# Design review: a nanobody against a DUF3253 domain-containing protein

The target is a DUF3253 domain-containing protein from Didymodactylos carnosus.

Target sequence: MSIVRIDSIAIRDSLLKFGEKRGLTKTFCPSEVARQLYGEKDEGWRELMQPVRDEAKKLINENLLVCIQQGQITDIEKARGPIRLQIKK

Starting nanobody, numbered sequentially rather than by an antibody scheme: EVQLQASGGGLVQAGGSLRLSCAASGSIANFLVMAWYRQSPGKERELVAKSSSGGITYADSVKGRFTISNDAAKNTVDLQMNSLKPEDTAVYYCNALTKSIIGGGLVYDAVWGQGTQVTVSS

Backbone model:
Amino acid sequence: MSIVRIDSIAIRDSLLKFGEKRGLTKTFCPSEVARQLYGEKDEGWRELMQPVRDEAKKLINENLLVCIQQGQITDIEKARGPIRLQIKK
Amino acid sequence: EVQLQASGGGLVQAGGSLRLSCAASGSIANFLVMAWYRQSPGKERELVAKSSSGGITYADSVKGRFTISNDAAKNTVDLQMNSLKPEDTAVYYCNALTKSIIGGGLVYDAVWGQGTQVTVSS
């Protein structure tokens, strides 16, 4: 039996680590964070998508990430459909 | 901390039935996801059945034979397995995703129970 705890600190840390790994020229999907935290082959990661997106919004407000759709910076609050995230200097 | 305990496994002949139960130490009303997985030797763990706010999902290989359900009186998540086949032989695991508030913050716990062996003989 095991327990994996996922809180705002864990989500924030994973978002920043993905951003650092991809650097200033590449993007990553919020689903990559959800899968890393929950388990890539376990179907529950989808339920973490909204918590991950909420934490990304906080990081965007702190000027640490940007939300990108179709290669353009967009407002995460208004974005519809799949988004990408990128670290900001 | 929520703990999960799977039970109900055993040896059964092909065509038979078993009911697995996943007992929880916390209320199952607080679970966002309740699921059963299985793993056969030499294979990757696979989803068997999942219940969430989005509904119920079954693996194609068990549709029409297996049913996931909650038993609020026993505080269990059950898997009714009918028309069992030798291919259903595996260790079955229950899994839950819970949501709680700890220290004023939202916390999500992904919890796995111990497995229970199901063996289906021909």
């Amino acid at each position: 039996m095991s327990i994996v705890r996922i809180d705002s600190i864990a989500i924030r840390d994973s978002l920043l680590k993905f951003g650092e790994k991809r650097g200033l020229t590449k993007t990553f999907c919020p689903s990559e964070v959800a899968r890393q935290l929950y388990g890539e082959k376990d179907e529950g990661w989808r339920e973490l998508m909204q918590p991950v997106r909420d934490e990304a919004k906080k990081l965007i407000n702190e000027n640490l990430l940007v939300c990108i759709q179709q290669g353009q910076i967009t407002d995460i609050e208004k974005a519809r459909g799949p988004i990408r995230l990128q670290i900001k200097k | 901390e929520v703990q999960l305990q799977a039970s109900g496994g055993g040896l059964v002949q092909a065509g038979g039935s078993l009911r697995l139960s996943c007992a929880a130490s916390g209320s199952i009303a607080n679970f966002l996801v309740m699921a059963w997985y299985r793993q056969s030797p030499g294979k990757e763990r696979e989803l068997v059945a999942k219940s969430s706010s989005g509904g119920i999902t079954y693996a194609d290989s068990v549709k029409g034979r297996f049913t996931i359900s909650n038993d609020a009186a026993k505080n269990t998540v059950d898997l009714q397995m009918n028309s069992l086949k030798p291919e259903d032989t595996a260790v079955y695991y229950c899994n839950a995703l819970t949501k709680s508030i700890i220290g004023g913050g939202l916390v999500y716990d992904a919890v796995w129970g111990q497995g229970t062996q199901v063996t289906v003989s021909s």

Every structure and effect described here is computed by prediction, not measured.

## The CDR3 strand and the CDR1 and CDR2 contacts

The starting nanobody is the first reference, and the first mutant combines p.Val33Lys with p.Tyr108Leu. Binder Val33, in CDR1, rests against target Glu47. Binder Tyr108, in CDR3, shares a backbone hydrogen bond with target Ile6 and covers target Leu48 and Pro51. Introducing both mutations decreases predicted affinity. The mutant has no reliable modelled placement, and neither mutation can be blamed alone.

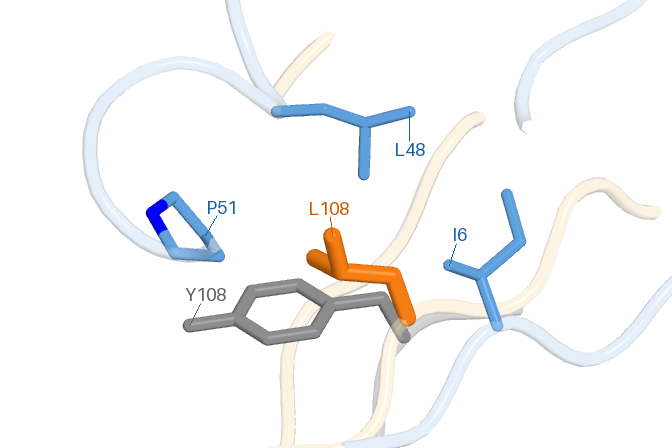
Binder p.Tyr108Leu, with the old side chain in gray, the new one in orange, and target Ile6, Leu48 and Pro51 in blue. Only one of the repeated predictions is pictured each time, with dashes for its possible hydrogen bonds; a bond that most other predictions lack is treated as absent in the text.

Next, p.Asp109Asn alters a CDR3 aspartate that touches target Ile3 and forms a salt bridge with target Arg5. With this mutation, the binder is predicted to bind far worse. Its new contacts are uncertain, but asparagine keeps roughly the same shape without the charge, which suggests that the salt bridge matters.

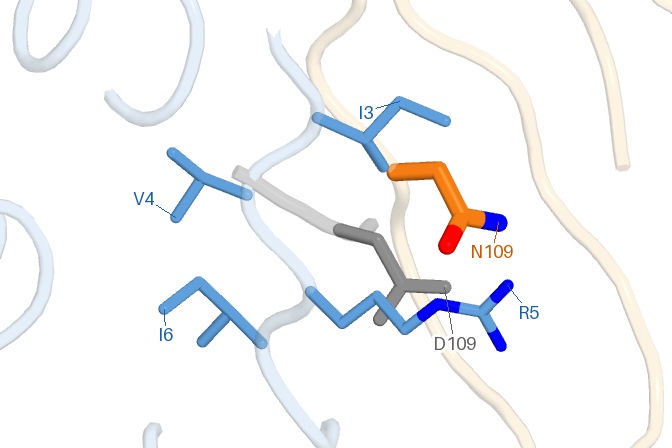
Binder p.Asp109Asn beside target Ile3, Val4, Arg5 and Ile6.

The mutation p.Asp109Glu lengthens that same partner of target Arg5 by one methylene group. Against the reference, this mutant loses heavily on predicted affinity. No dependable pose emerges. Since glutamate is still acidic, charge alone appears insufficient, and the carboxylate probably has to sit at aspartate's distance from the backbone.

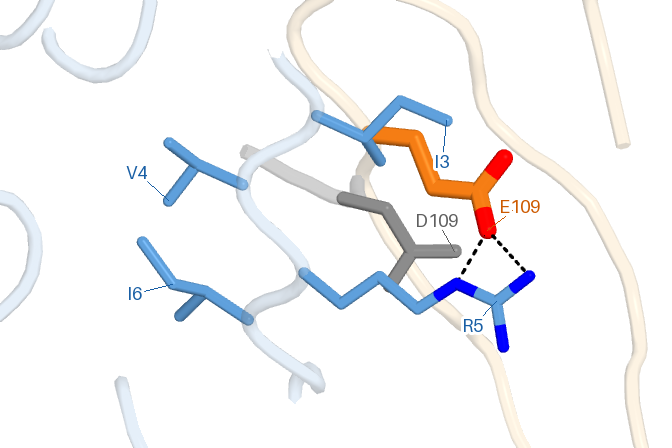
Binder p.Asp109Glu alongside target residues Ile3 to Ile6.

In CDR1, p.Val33Asp replaces the valine lying against target Glu47. In this binder, the mutation reduces predicted binding. The resulting geometry is unclear, although repulsion between the new carboxylate and the target's glutamate is plausible, as is the loss of a nonpolar contact.

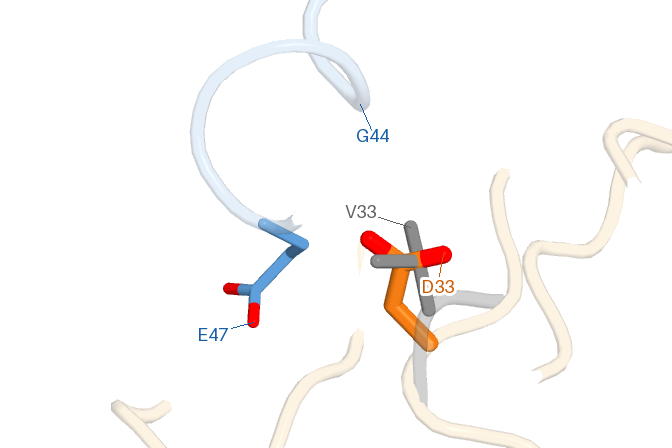
Binder p.Val33Asp, laid onto the reference pose, near target Gly44 and Glu47.

Another mutant pairs p.Lys50Arg with p.Asp109Glu. Binder Lys50, in CDR2, touches target Glu43 and lies near the like charge of target Arg46, while binder Asp109 pairs with target Arg5. If the binder acquires both mutations, the complex is expected to be less stable. The drop is milder than with p.Asp109Glu alone, so the arginine may compensate in part, but there is no trustworthy pose to show how.

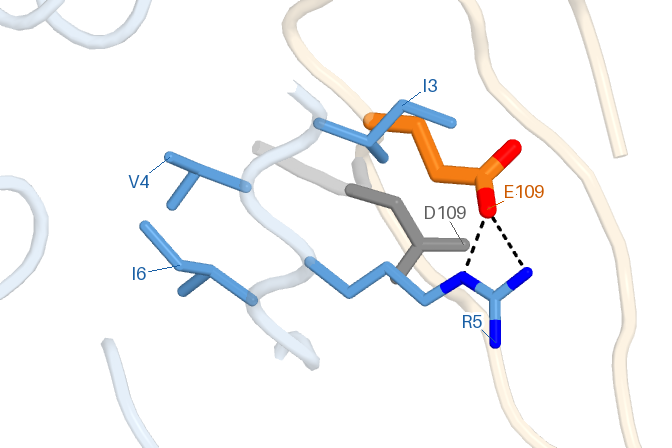
Binder p.Asp109Glu from the double mutant, with target Ile3 to Ile6.

The pair p.Lys50Tyr and p.Leu97Ser changes that lysine beside target Glu43 and a CDR3 leucine nestled against target Tyr38, Glu47 and Leu48. The computed effect on binding is strongly unfavorable. The binder cannot be placed with confidence. A small polar serine could leave the leucine's patch uncovered, but the tyrosine may also contribute.

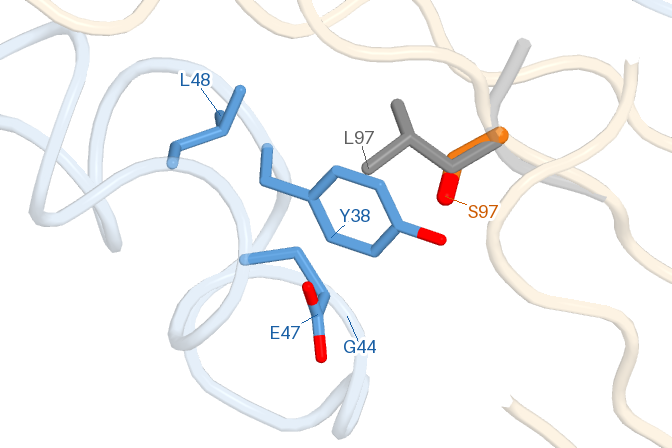
Binder p.Leu97Ser, laid onto the reference pose, among target Tyr38, Gly44, Glu47 and Leu48.

## CDR3 between the target's N-terminal strand and helices

With p.Asp109Val, a branched hydrocarbon replaces the acid facing target Ile3 and Arg5. Introducing it greatly decreases predicted affinity. The new contacts are unresolved. Valine generally suits strands, but that preference apparently cannot make up for a well-placed negative charge.

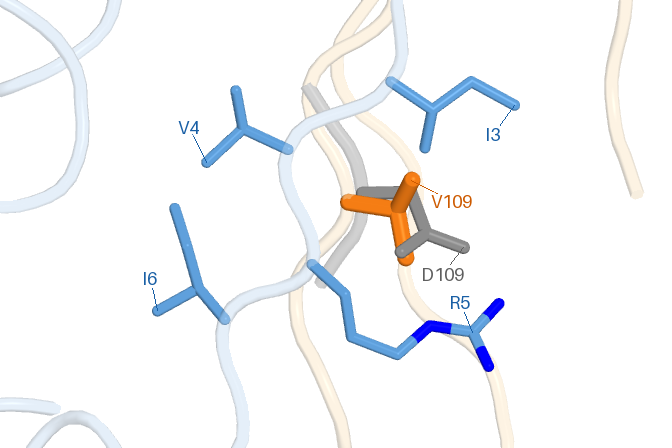
Binder p.Asp109Val, superimposed on the reference pose, beside target Ile3 to Ile6.

The mutation p.Tyr108Asn swaps the ring over target Leu48 and Pro51 for a short amide. The binder ends up binding far worse in the prediction. No clear pose results. Asparagine could in principle keep the backbone bond to target Ile6, so the loss of broad nonpolar contact is the likelier cause.

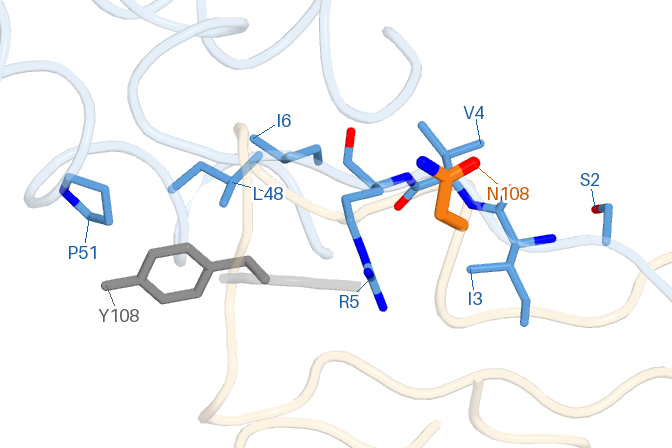
Binder p.Tyr108Asn, laid onto the reference pose, with target Ser2 to Ile6, Leu48 and Pro51.

At the same position, p.Tyr108Trp puts a larger ring over target Leu48 and Pro51. Against the reference, this mutant roughly ties on predicted affinity and is not carried forward. Tryptophan preserves the backbone bond and both ring contacts, and also presses against target Ile6, Asp7 and Ile11. An aromatic face seems to satisfy this site, with no evident benefit from extra reach.

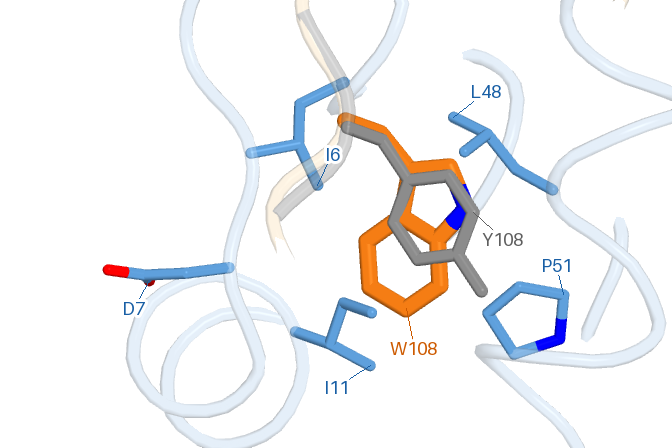
Binder p.Tyr108Trp among target Ile6, Asp7, Ile11, Leu48 and Pro51.

The next mutant carries p.Leu106Met and p.Asp109Gly. Binder Leu106, in CDR3, only grazes target Asp7 and Ser8, whereas binder Asp109 holds the bridge to target Arg5. Together the mutations sharply reduce predicted binding. The arrangement is uncertain. Glycine removes the acid and loosens the backbone, making it the likelier cause given the single mutants there, though methionine is not tested separately.

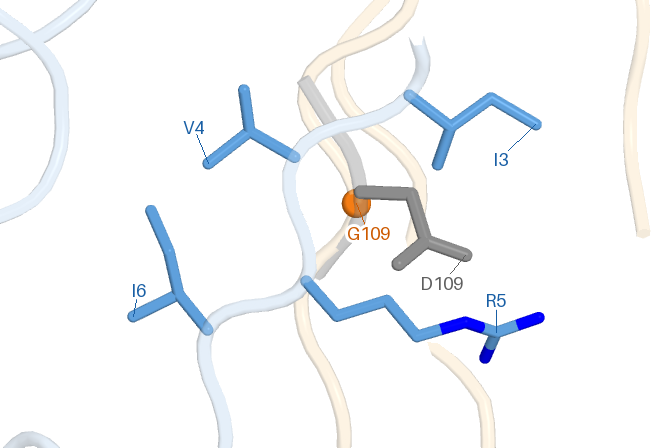
Binder p.Asp109Gly opposite target Ile3, Val4, Arg5 and Ile6.

Combining p.Asn95Asp with p.Asp109Lys changes a CDR3 asparagine hydrogen-bonded to target Tyr38 and the aspartate paired with target Arg5. With both in place, the complex is expected to be much less stable. No credible pose is available. Lysine would plausibly repel the target's arginine, while the share due to the new aspartate is unknown.

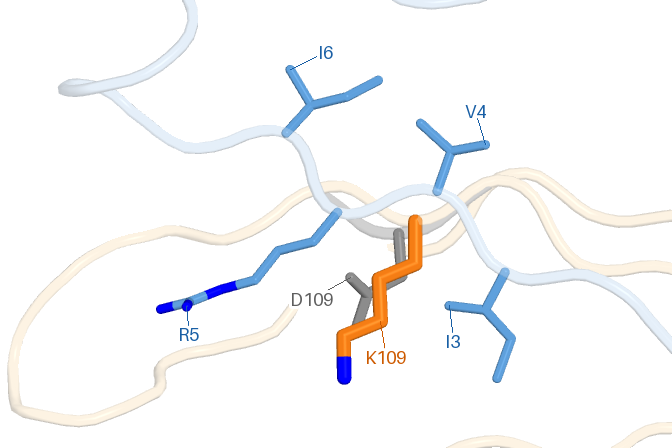
Binder p.Asp109Lys next to target Ile3 to Ile6.

The mutations p.Tyr108Arg and p.Ala110Val come together. Binder Tyr108 covers target Leu48 and Pro51, and binder Ala110, also in CDR3, bonds through its backbone to target Val4 and touches target Tyr38. Their computed effect on binding is highly unfavorable. The new contacts cannot be assigned. Losing the aromatic ring could account for this, so the result says little about valine.

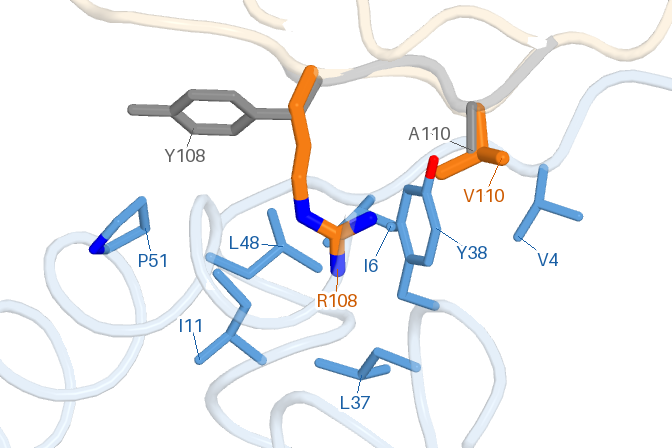
Binder p.Tyr108Arg and p.Ala110Val, laid onto the reference pose, near target Val4, Ile6, Tyr38, Leu48 and Pro51.

On its own, p.Ala110Ile enlarges the methyl group that meets target Tyr38. Introducing it increases predicted affinity, and this mutant becomes the reference. Isoleucine retains the backbone bond to target Val4 and the contact with target Tyr38, and now reaches target Ile6. It probably fills nonpolar space between the target's strand and helix that alanine leaves open.

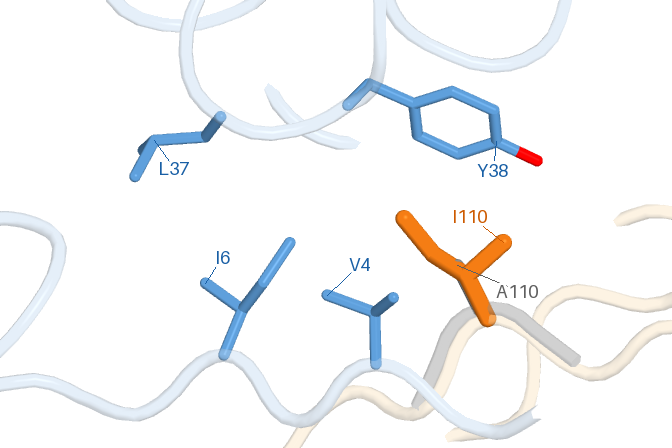
Binder p.Ala110Ile among target Val4, Ile6, Leu37 and Tyr38.

On this background, p.Tyr108Asp substitutes a small acid for the ring against target Leu48 and Pro51. The binder is then predicted to bind far worse. Its placement is unreliable, but the result echoes asparagine: a short polar group seems a poor cover for this hydrophobic surface.

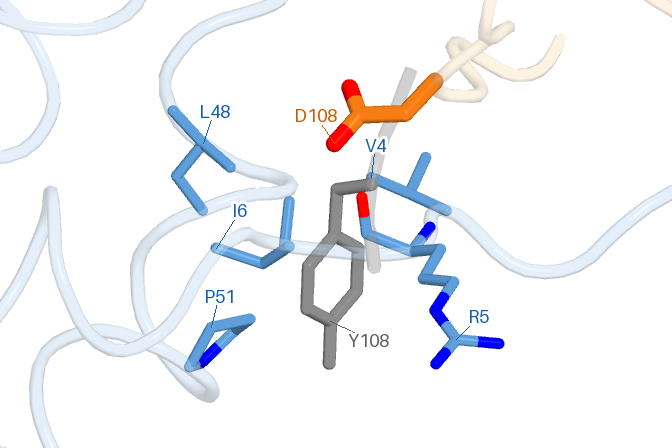
Binder p.Tyr108Asp with target Val4, Arg5, Ile6, Leu48 and Pro51.

## CDR2 and the CDR3 strand

The following mutant joins p.Gly54Arg to p.Ile110Leu. Binder Gly54, in CDR2, has no consistent target contact, and binder Ile110 lies against target Ile6 and Tyr38. Against the reference, the mutant wins on predicted affinity, and both mutations are carried forward.

Binder Arg54 forms a salt bridge with target Glu47. Binder Leu110 keeps the backbone bond to target Val4 and still meets target Tyr38, but no longer target Ile6. Framework contacts shift too: binder Tyr37 trades its hydrogen bond to the backbone of target Glu43 for bonds to target Tyr38 and Asp42, and touches target Glu40. Binder Arg45 loses its bridge to target Asp42, and binder Leu47 leaves target Glu43. The new charge pair is an attractive explanation, but neither mutation is isolated.

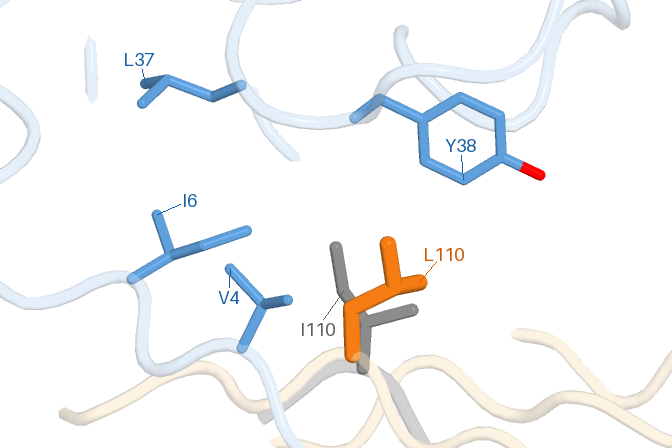
Binder p.Ile110Leu beside target Val4, Ile6, Leu37 and Tyr38.

In CDR3, p.Val107Arg replaces a valine that leans on target Arg5. In this binder, the mutation reduces predicted binding. The new arginine still touches target Arg5 but brings a like charge close, and binder Asp109 loses both its packing and its salt bridge there. Disruption of that neighboring pair probably explains the loss.

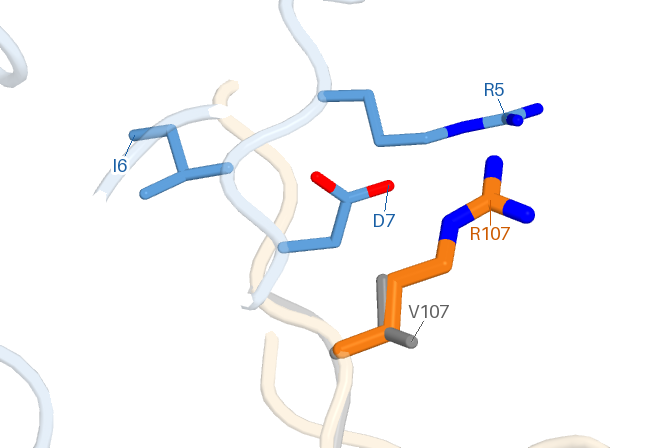
Binder p.Val107Arg near target Arg5, Ile6 and Asp7.

Further along CDR3, p.Val111Ala shortens the side chain resting on target Ile3. If the binder acquires it, the complex is expected to be less stable. Alanine only brushes target Ser2 and Ile3, suggesting that valine's bulk helps hold the strands together. Elsewhere, binder Tyr37, Glu44 and Leu47 lose contacts with target Tyr38, Lys41 and Asp42, respectively. Binder Lys50, Ser53 and Arg54 gain contacts with target Asp42, Glu47 and Arg46, apparently without making up the difference.

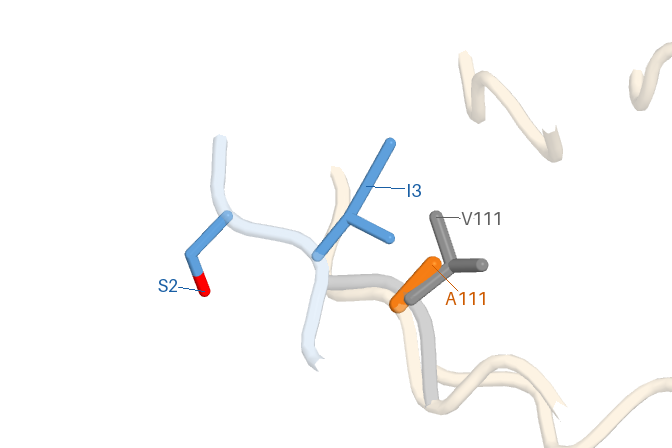
Binder p.Val111Ala beside target Ser2 and Ile3.

## CDR1 and the helix around target Glu47

The mutation p.Leu32Ala trims a CDR1 leucine that touches target Glu47 in the reference. Its computed effect on binding is unfavorable. Alanine makes no lasting target contact. Binder Tyr37 also loses its bond to target Tyr38 and its contact with target Glu40, and binder Glu44 loses its bridge to target Lys41. The leucine may therefore help seat the wider binding face.

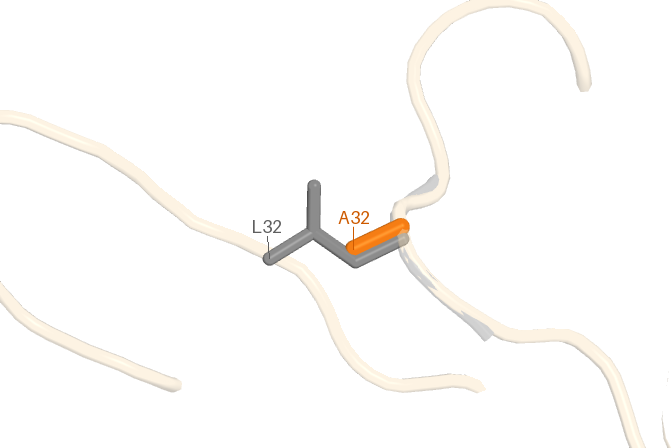
Binder p.Leu32Ala, with the earlier binder laid onto the new pose and no target residue close enough to draw.

Next door, p.Val33Ile adds one carbon to the valine against target Glu47. Introducing it increases predicted affinity, and the mutant becomes the reference. Isoleucine keeps that contact and also reaches target Gly44. Glycine's lack of a side chain probably leaves room for a slightly larger nonpolar group.

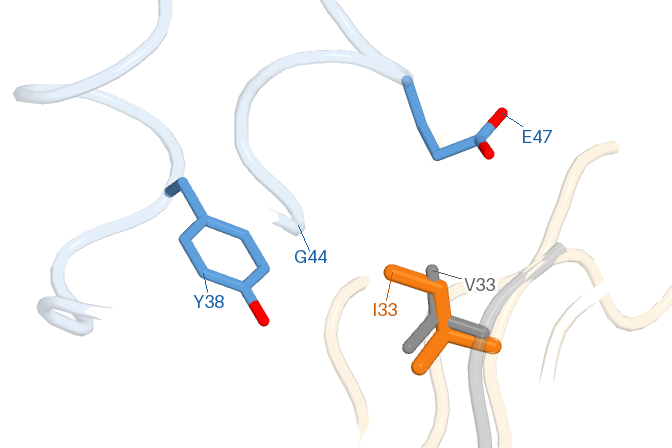
Binder p.Val33Ile with target Tyr38, Gly44 and Glu47.

## The interface as a whole

The best design overall carries p.Val33Ile, p.Gly54Arg and p.Ala110Leu, the last reached by way of isoleucine. It is predicted to bind far better than the starting nanobody, and its interface is modelled with confidence.

Final sequence: EVQLQASGGGLVQAGGSLRLSCAASGSIANFLIMAWYRQSPGKERELVAKSSSRGITYADSVKGRFTISNDAAKNTVDLQMNSLKPEDTAVYYCNALTKSIIGGGLVYDLVWGQGTQVTVSS

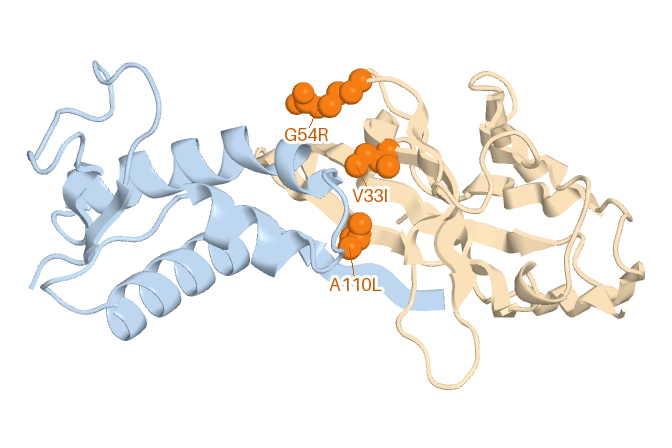
The final complex, with the target in pale blue, the binder in pale orange and the side chains that differ from the start as orange spheres.

The predictions favor a CDR3 that pairs with the target's N-terminal strand, through backbone bonds from binder Tyr108, Leu110 and the adjoining framework Trp112 to target Ile6, Val4 and Ser2. Along this stretch, binder position 109 needs aspartate opposite target Arg5, and even glutamate does not substitute. Binder position 108 needs an aromatic ring, tyrosine or tryptophan, over target Leu48 and Pro51. Binder position 110 suits a larger aliphatic residue against target Tyr38, with isoleucine supported alone and leucine only alongside binder Arg54. The binder's valines at 107 and 111 are worth keeping.

Around target Glu47, the predictions favor nonpolar contact from binder Leu32 and Ile33. Binder Leu97 and the positive Arg54 also fit there, though each is changed only in a double mutant. The target's mostly acidic loop, Glu40 to Glu43, meets binder Tyr37, Glu44, Arg45 and Lys50 through modelled hydrogen bonds and salt bridges that no single mutant tests. The changes to avoid in the binder are a positive charge beside target Arg5, an acid at position 33, a small polar residue at 108, and trimming positions 32 or 111 to alanine.